Student: The target is a bacterial Acb2/Tad1 hairpin domain-containing protein.

Its sequence is: MQVLVPGHRYVAHNFEDKNGHGQTIQFIHKEPKGNPTQLETVSDGTTNEELLSILIDRMAFLQNAFPCRENAIVITKLEESLMWLNKRTADRLKRNVEGKQIA

The starting nanobody is: EVQLVESGGGLVQPGRSLTLSCAASGFIVRFFVIGWYRQAPGKQRELVAAIVGDEKIYADSVKGRFTISRDNAKNSIYLQMNSLRPEDTALYYCARIYDSRGQDFVDVWGQGTQVTVSS

Tutor: Every structure and binding outcome here is a prediction from computer models of the complex, with nothing measured.

Student: With residues numbered sequentially along each chain, the first mutant changes the binder's arginine 101 to glycine. What happens?

Tutor: The edit is predicted to be neutral. In CDR3, Arg101 forms a salt bridge with the target's Glu31, hydrogen bonds to its Lys30 backbone and lies against Lys30 and Leu39. Glycine only grazes Leu39, although the binder's Gln103 gains a hydrogen bond to the backbone of target Pro36, which may offset the loss. The starting design remains the current lead.

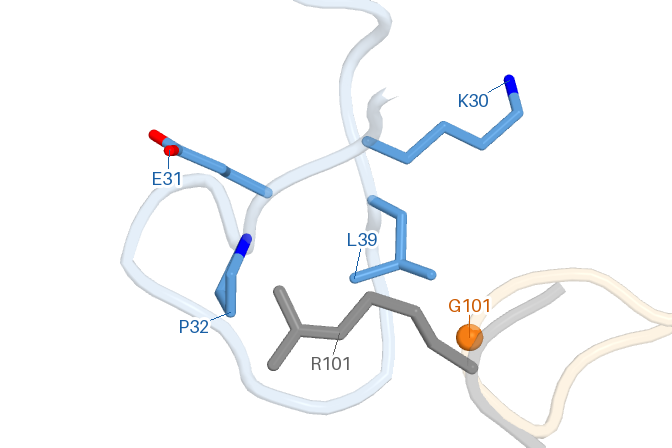
Arginine 101 to glycine, with the old side chain in gray, the new residue in orange and the target's Lys30, Glu31, Pro32 and Leu39 in blue. Throughout, dashed lines are the polar contacts of just the one model drawn; the description keeps to bonds found in a majority of the models.

Student: What about tyrosine 98 to asparagine, in the same loop?

Tutor: Predicted binding stays about the same, so the edit is not kept. The tyrosine ring rests on the target's Ile28, Thr47 and Glu49, while the shorter asparagine hardly reaches the latter two. A new salt bridge between binder Asp104 and target Arg92 could be compensating.

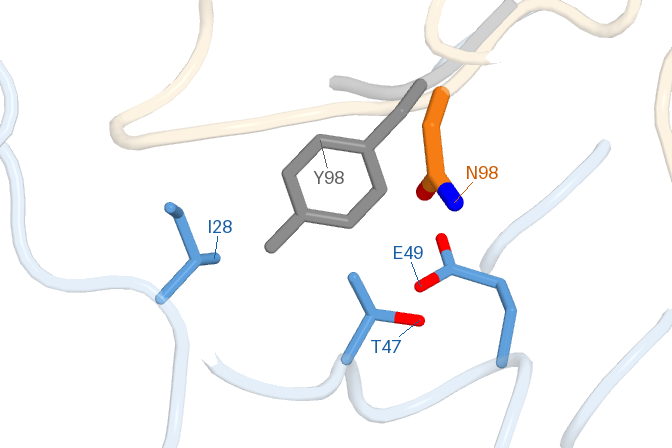
Tyrosine 98 to asparagine, beside the target's Ile28, Thr47 and Glu49.

Student: And phenylalanine 31 to asparagine, in CDR1?

Tutor: That is also predicted to be neutral, and the current lead stands. Phe31 sits against the target's Ile56 and Leu82, with its backbone hydrogen bonded to Asn86. Asparagine gives up Ile56 but keeps the rest, and binder Gln103 again bonds to the backbone of target Pro36. What remains is apparently enough without the ring.

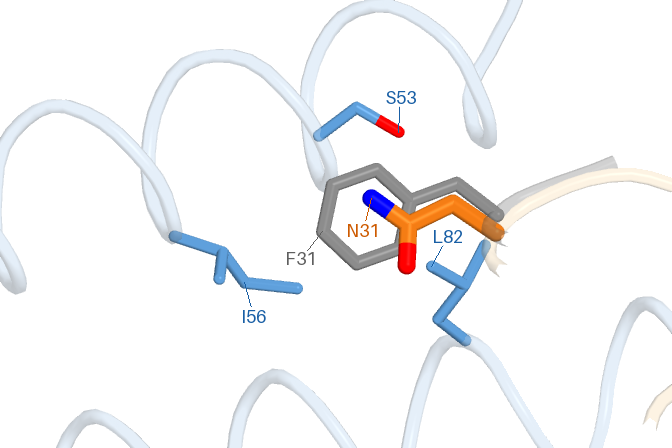
Phenylalanine 31 to asparagine, near the target's Ser53, Ile56 and Leu82.

Student: How does aspartate 104 to isoleucine fare?

Tutor: This mutant is predicted to bind better and becomes the current lead. Asp104, in CDR3, lies against the target's helical Arg92 and Leu93 and hydrogen bonds to Asn96. Isoleucine loses that bond but keeps the packing. Leucine and the stem of arginine offer a greasy surface, which probably suits a hydrocarbon better than a carboxylate that must shed water.

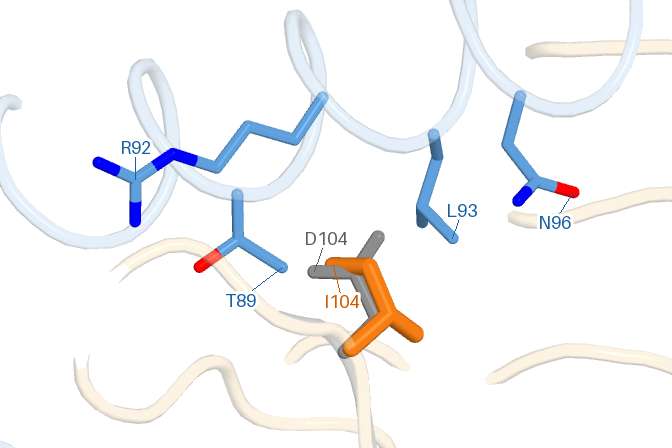
Aspartate 104 to isoleucine, with the target's Thr89, Arg92, Leu93 and Asn96.

Student: What does tyrosine 58 to tryptophan do?

Tutor: It makes no appreciable predicted difference and is left behind. Either ring at this CDR2 position only brushes the target's Val97, so the extra bulk seems to find nothing to engage.

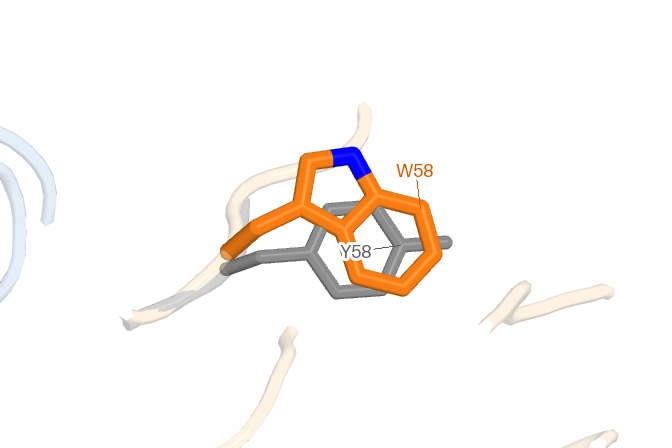
Tyrosine 58 to tryptophan, with no target residue near enough to be drawn.

Student: Suppose the edit is arginine 96 to lysine.

Tutor: The mutant is predicted to bind about as well as the current lead, which keeps arginine. Both side chains form a salt bridge from CDR3 to the target's Glu50, suggesting that either positive group serves. The binder's framework Leu47 loses contact with target Leu93, at no evident cost.

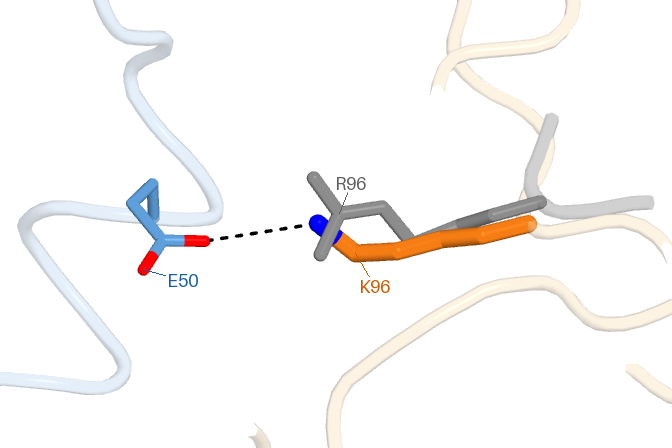
Arginine 96 to lysine, opposite the target's Glu50.

Student: What comes of phenylalanine 32 to leucine together with phenylalanine 105 to methionine?

Tutor: The pair is predicted to diminish binding, and neither is carried forward. In the current lead, Phe32 of CDR1 covers the target's Glu49 and Glu50, while Phe105 of CDR3 meets its Lys30 and Leu39. The mutant cannot be placed reliably on the target, so its contacts are unknown. The flat rings may provide a fit that more flexible side chains lack, but neither edit can be blamed individually.

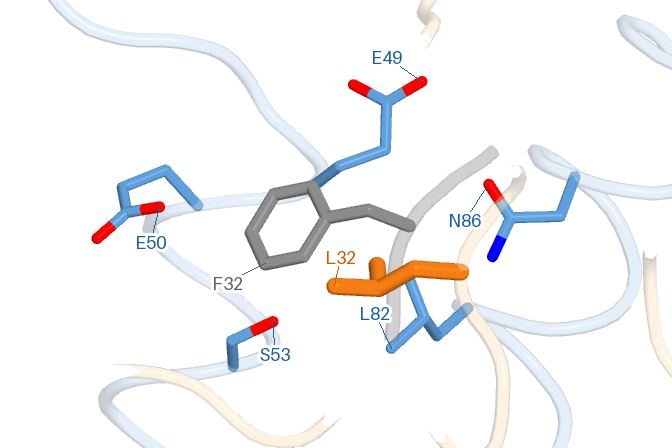
Phenylalanine 32 to leucine, among the target's Glu49, Glu50, Ser53, Leu82 and Asn86.

Student: How about arginine 30 to proline?

Tutor: The prediction is neutral, so arginine stays. This CDR1 residue forms a salt bridge with the target's Glu79 in the starting model, but only skims it in the current lead. Proline makes no consistent target contact, and the charge pair may be too marginal to be missed.

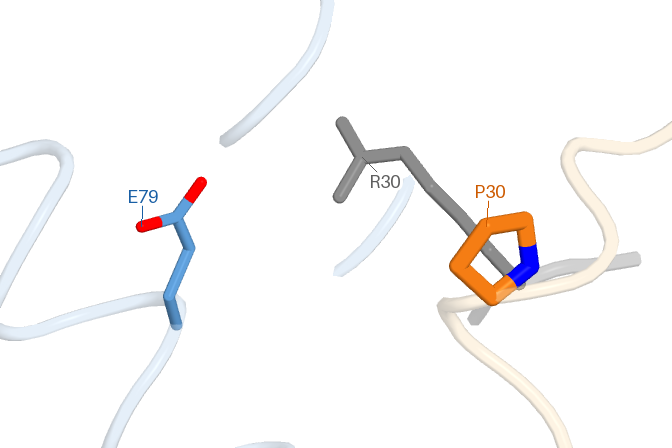
Arginine 30 to proline, near the target's Glu79.

Student: And glycine 102 to aspartate?

Tutor: Neither gain nor loss is predicted, and glycine remains. Gly102 in CDR3 has only a glancing contact with the target's Arg92. Aspartate settles against it and forms salt bridges with both Arg92 and Arg95, while binder Glu55 is no longer close to the like charge of target Asp91. That all looks favorable, so the contacts do not explain the result.

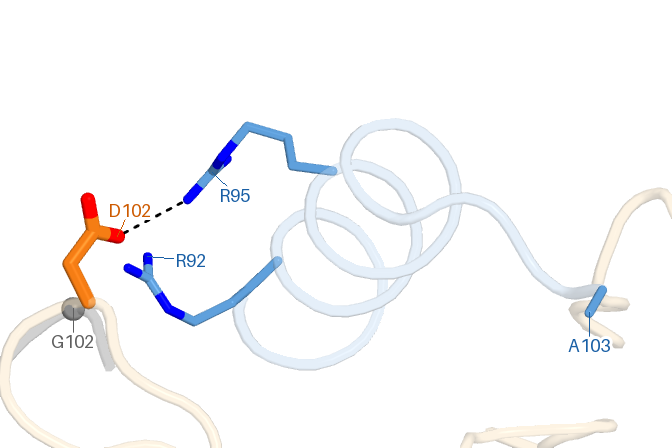
Glycine 102 to aspartate, with the target's Arg92, Arg95 and Ala103.

Student: Back at position 31, what about phenylalanine 31 to histidine?

Tutor: That is a predicted gain, and this mutant takes over as the current lead. Like phenylalanine in the preceding lead, histidine fits against the target's Ser53, Ile56 and Leu82 and keeps the backbone bond to Asn86. It adds a hydrogen bond to Ser53, and the binder's Ile28 comes into contact with target Asp57. Since asparagine was neutral in the starting design, polarity alone seems insufficient. The likely advantage is a ring that both fills the site and hydrogen bonds.

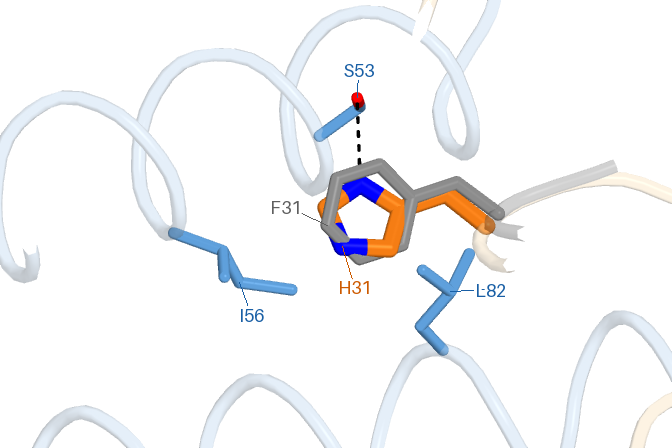
Phenylalanine 31 to histidine, beside the target's Ser53, Ile56 and Leu82.

Student: What is the outcome for serine 100 to threonine?

Tutor: Binding is predicted to be essentially unchanged, so the edit is dropped. Ser100 in CDR3 lightly touches the target's Lys30 and Leu39. Threonine makes fuller contact with Lys30, but its extra methyl group apparently adds too little to matter.

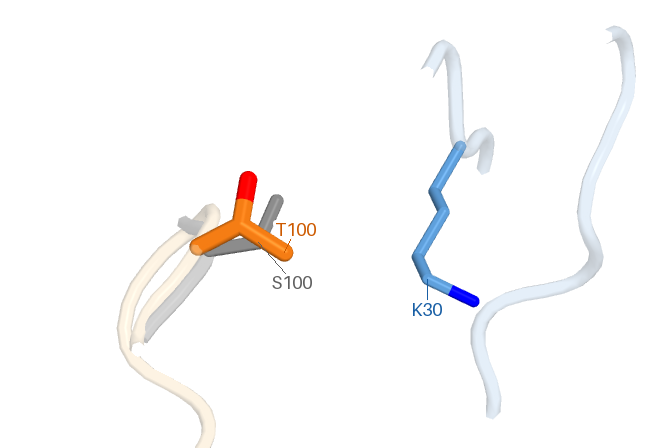
Serine 100 to threonine, next to the target's Lys30.

Student: And valine 52 to alanine combined with aspartate 99 to leucine?

Tutor: Together they are predicted to boost binding, and both enter the current lead. In CDR2, alanine largely withdraws from the target's Asn86 and Ala90, where valine rested. In CDR3, Asp99 had salt bridges to the target's Arg88 and Arg92 and a hydrogen bond to Thr89. Leucine trades these for packing along all of those residues, and the backbone of binder Gly102 gains a hydrogen bond to Arg92. As at position 104, nonpolar contact may suit this helix, but no mutant separates the two edits, so the credit belongs to the pair.

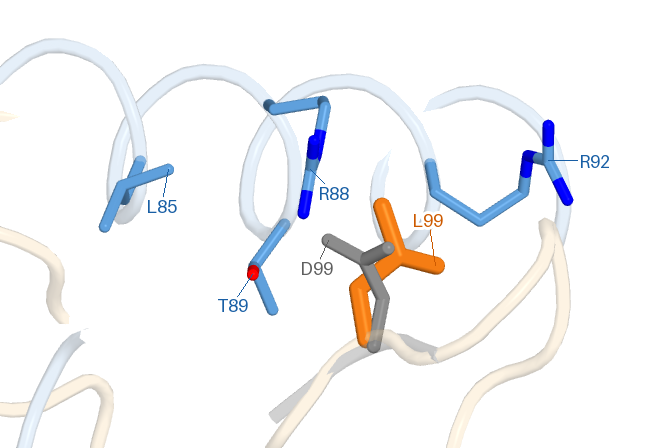
Aspartate 99 to leucine, with the target's Leu85, Arg88, Thr89 and Arg92.

Student: What happens with tyrosine 98 to glutamine?

Tutor: It is predicted to be neutral, and tyrosine is retained. The ring's packing against the target's Ile28, Thr47 and Glu49 gives way to faint contact with Thr47, Glu49 and Thr89. Meanwhile binder Ser100 settles onto target Lys30, and binder Asp60 leaves target Gln101. Along with the asparagine result, this suggests the ring is dispensable.

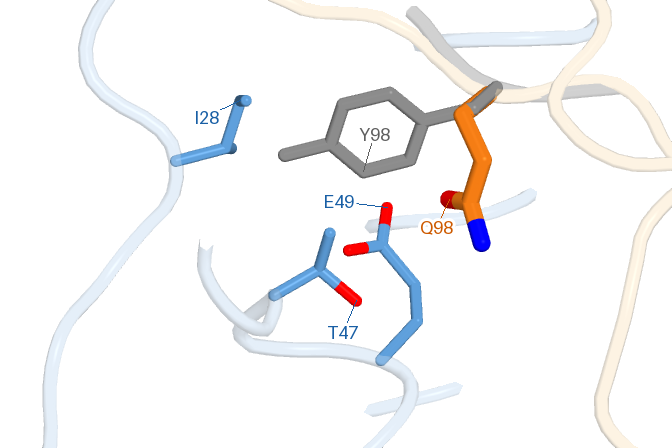
Tyrosine 98 to glutamine, near the target's Ile28, Thr47 and Glu49.

Student: And isoleucine 57 to threonine?

Tutor: Predicted binding is level with the current lead, which stays as it is. Ile57 in CDR2 leans on the target's Ala90, whereas threonine leans on Lys94, a helical turn away. The exchange seems roughly even.

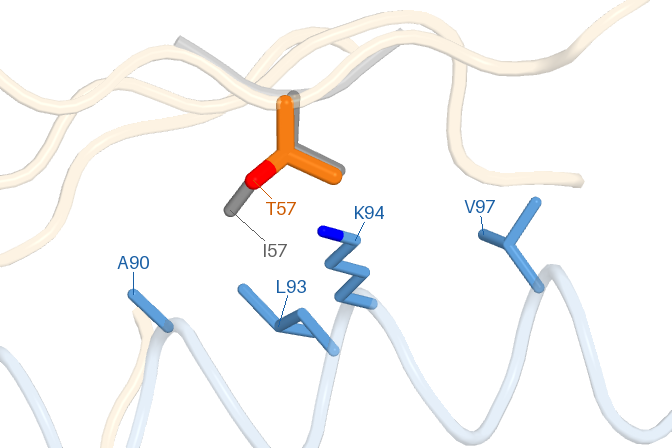
Isoleucine 57 to threonine, with the target's Ala90, Leu93, Lys94 and Val97.

Student: How does serine 100 to isoleucine compare?

Tutor: It is predicted to be beneficial and joins the current lead. Where serine scarcely met the target's Lys30 and Leu39, isoleucine nestles against its Ile28 and Lys30. Binder Tyr98 also gains a hydrogen bond to target Thr47, while binder Asp60 loses touch with target Gln101. Given that threonine was neutral, the benefit plausibly requires a nonpolar side chain long enough to reach the target's Ile28.

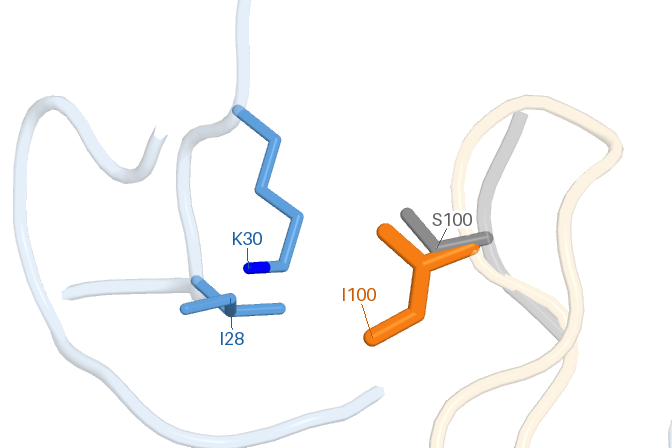
Serine 100 to isoleucine, beside the target's Ile28 and Lys30.

Student: What about the binder's own isoleucine 28 to leucine?

Tutor: No real change is predicted, so isoleucine stays. This CDR1 residue rests against the target's Asp57, and leucine finds no lasting contact in its place. That interaction therefore seems to contribute little.

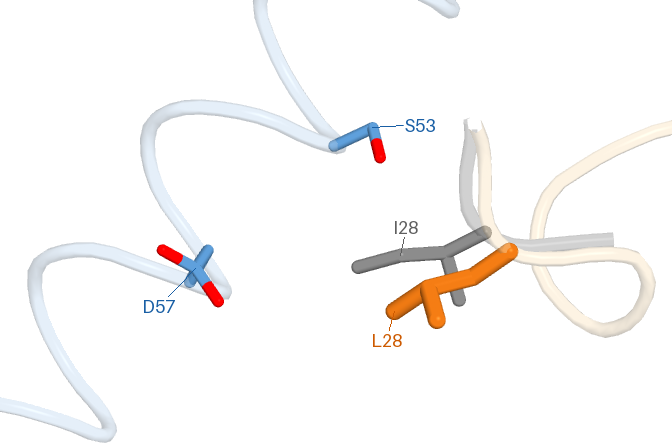
The binder's isoleucine 28 to leucine, near the target's Ser53 and Asp57.

Student: And alanine 52 to asparagine with arginine 96 to tryptophan?

Tutor: This mutant is predicted to bind far worse, and both edits are discarded. Asparagine makes closer contact than alanine with the target's Asn86 and Ala90. Tryptophan, however, loses the salt bridge to target Glu50 and hardly meets that residue, and the hydrogen bond from binder Tyr98 to target Thr47 disappears. Because lysine kept the bridge and was tolerated, losing the positive charge is a plausible cause. Tryptophan's bulk or the asparagine could also be responsible, since neither edit appears alone.

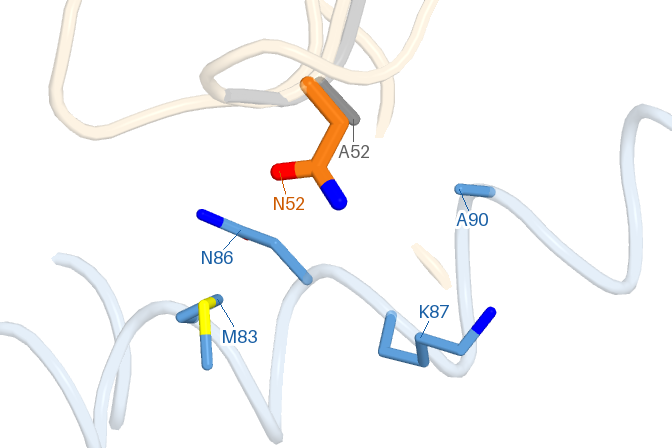
Alanine 52 to asparagine, among the target's Met83, Asn86, Lys87 and Ala90.

Student: Which design comes out best overall?

Tutor: It is the one carrying phenylalanine 31 to histidine, valine 52 to alanine, aspartate 99 to leucine, serine 100 to isoleucine and aspartate 104 to isoleucine. It is predicted to bind far better than the start, and its interface is modeled with confidence.

Its sequence is: EVQLVESGGGLVQPGRSLTLSCAASGFIVRHFVIGWYRQAPGKQRELVAAIAGDEKIYADSVKGRFTISRDNAKNSIYLQMNSLRPEDTALYYCARIYLIRGQIFVDVWGQGTQVTVSS

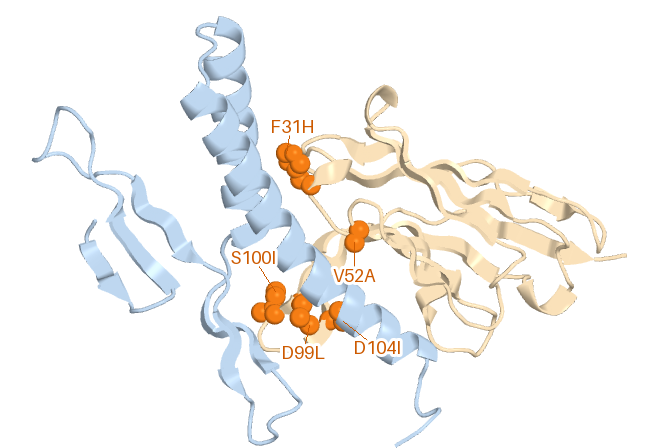
The whole final complex, with the target in pale blue, the binder in pale orange and the side chains that differ from the start as orange spheres.

Student: So what does this target want from a binder?

Tutor: The predictions favor nonpolar CDR3 side chains, even beside charged target residues. Binder Ile104 covers the target's Arg92 and Leu93, and binder Ile100 reaches its Ile28 and Lys30. Binder Leu99, supported only in combination with Ala52, lies along the target's Arg88, Thr89 and Arg92. In CDR1, position 31 does best with a ring that can hydrogen bond to target Ser53 while contacting Ile56 and Leu82.

They also favor keeping a positive charge at binder position 96, facing target Glu50, and the phenylalanines at binder positions 32 and 105, though the evidence for each rests on paired edits. Avoid replacing both rings with leucine and methionine, and especially avoid combining Trp96 with Asn52. Extra salt bridges from binder position 102 bring no predicted gain, and the substitutions at 28, 30, 57, 58, 98 and 101 make little difference.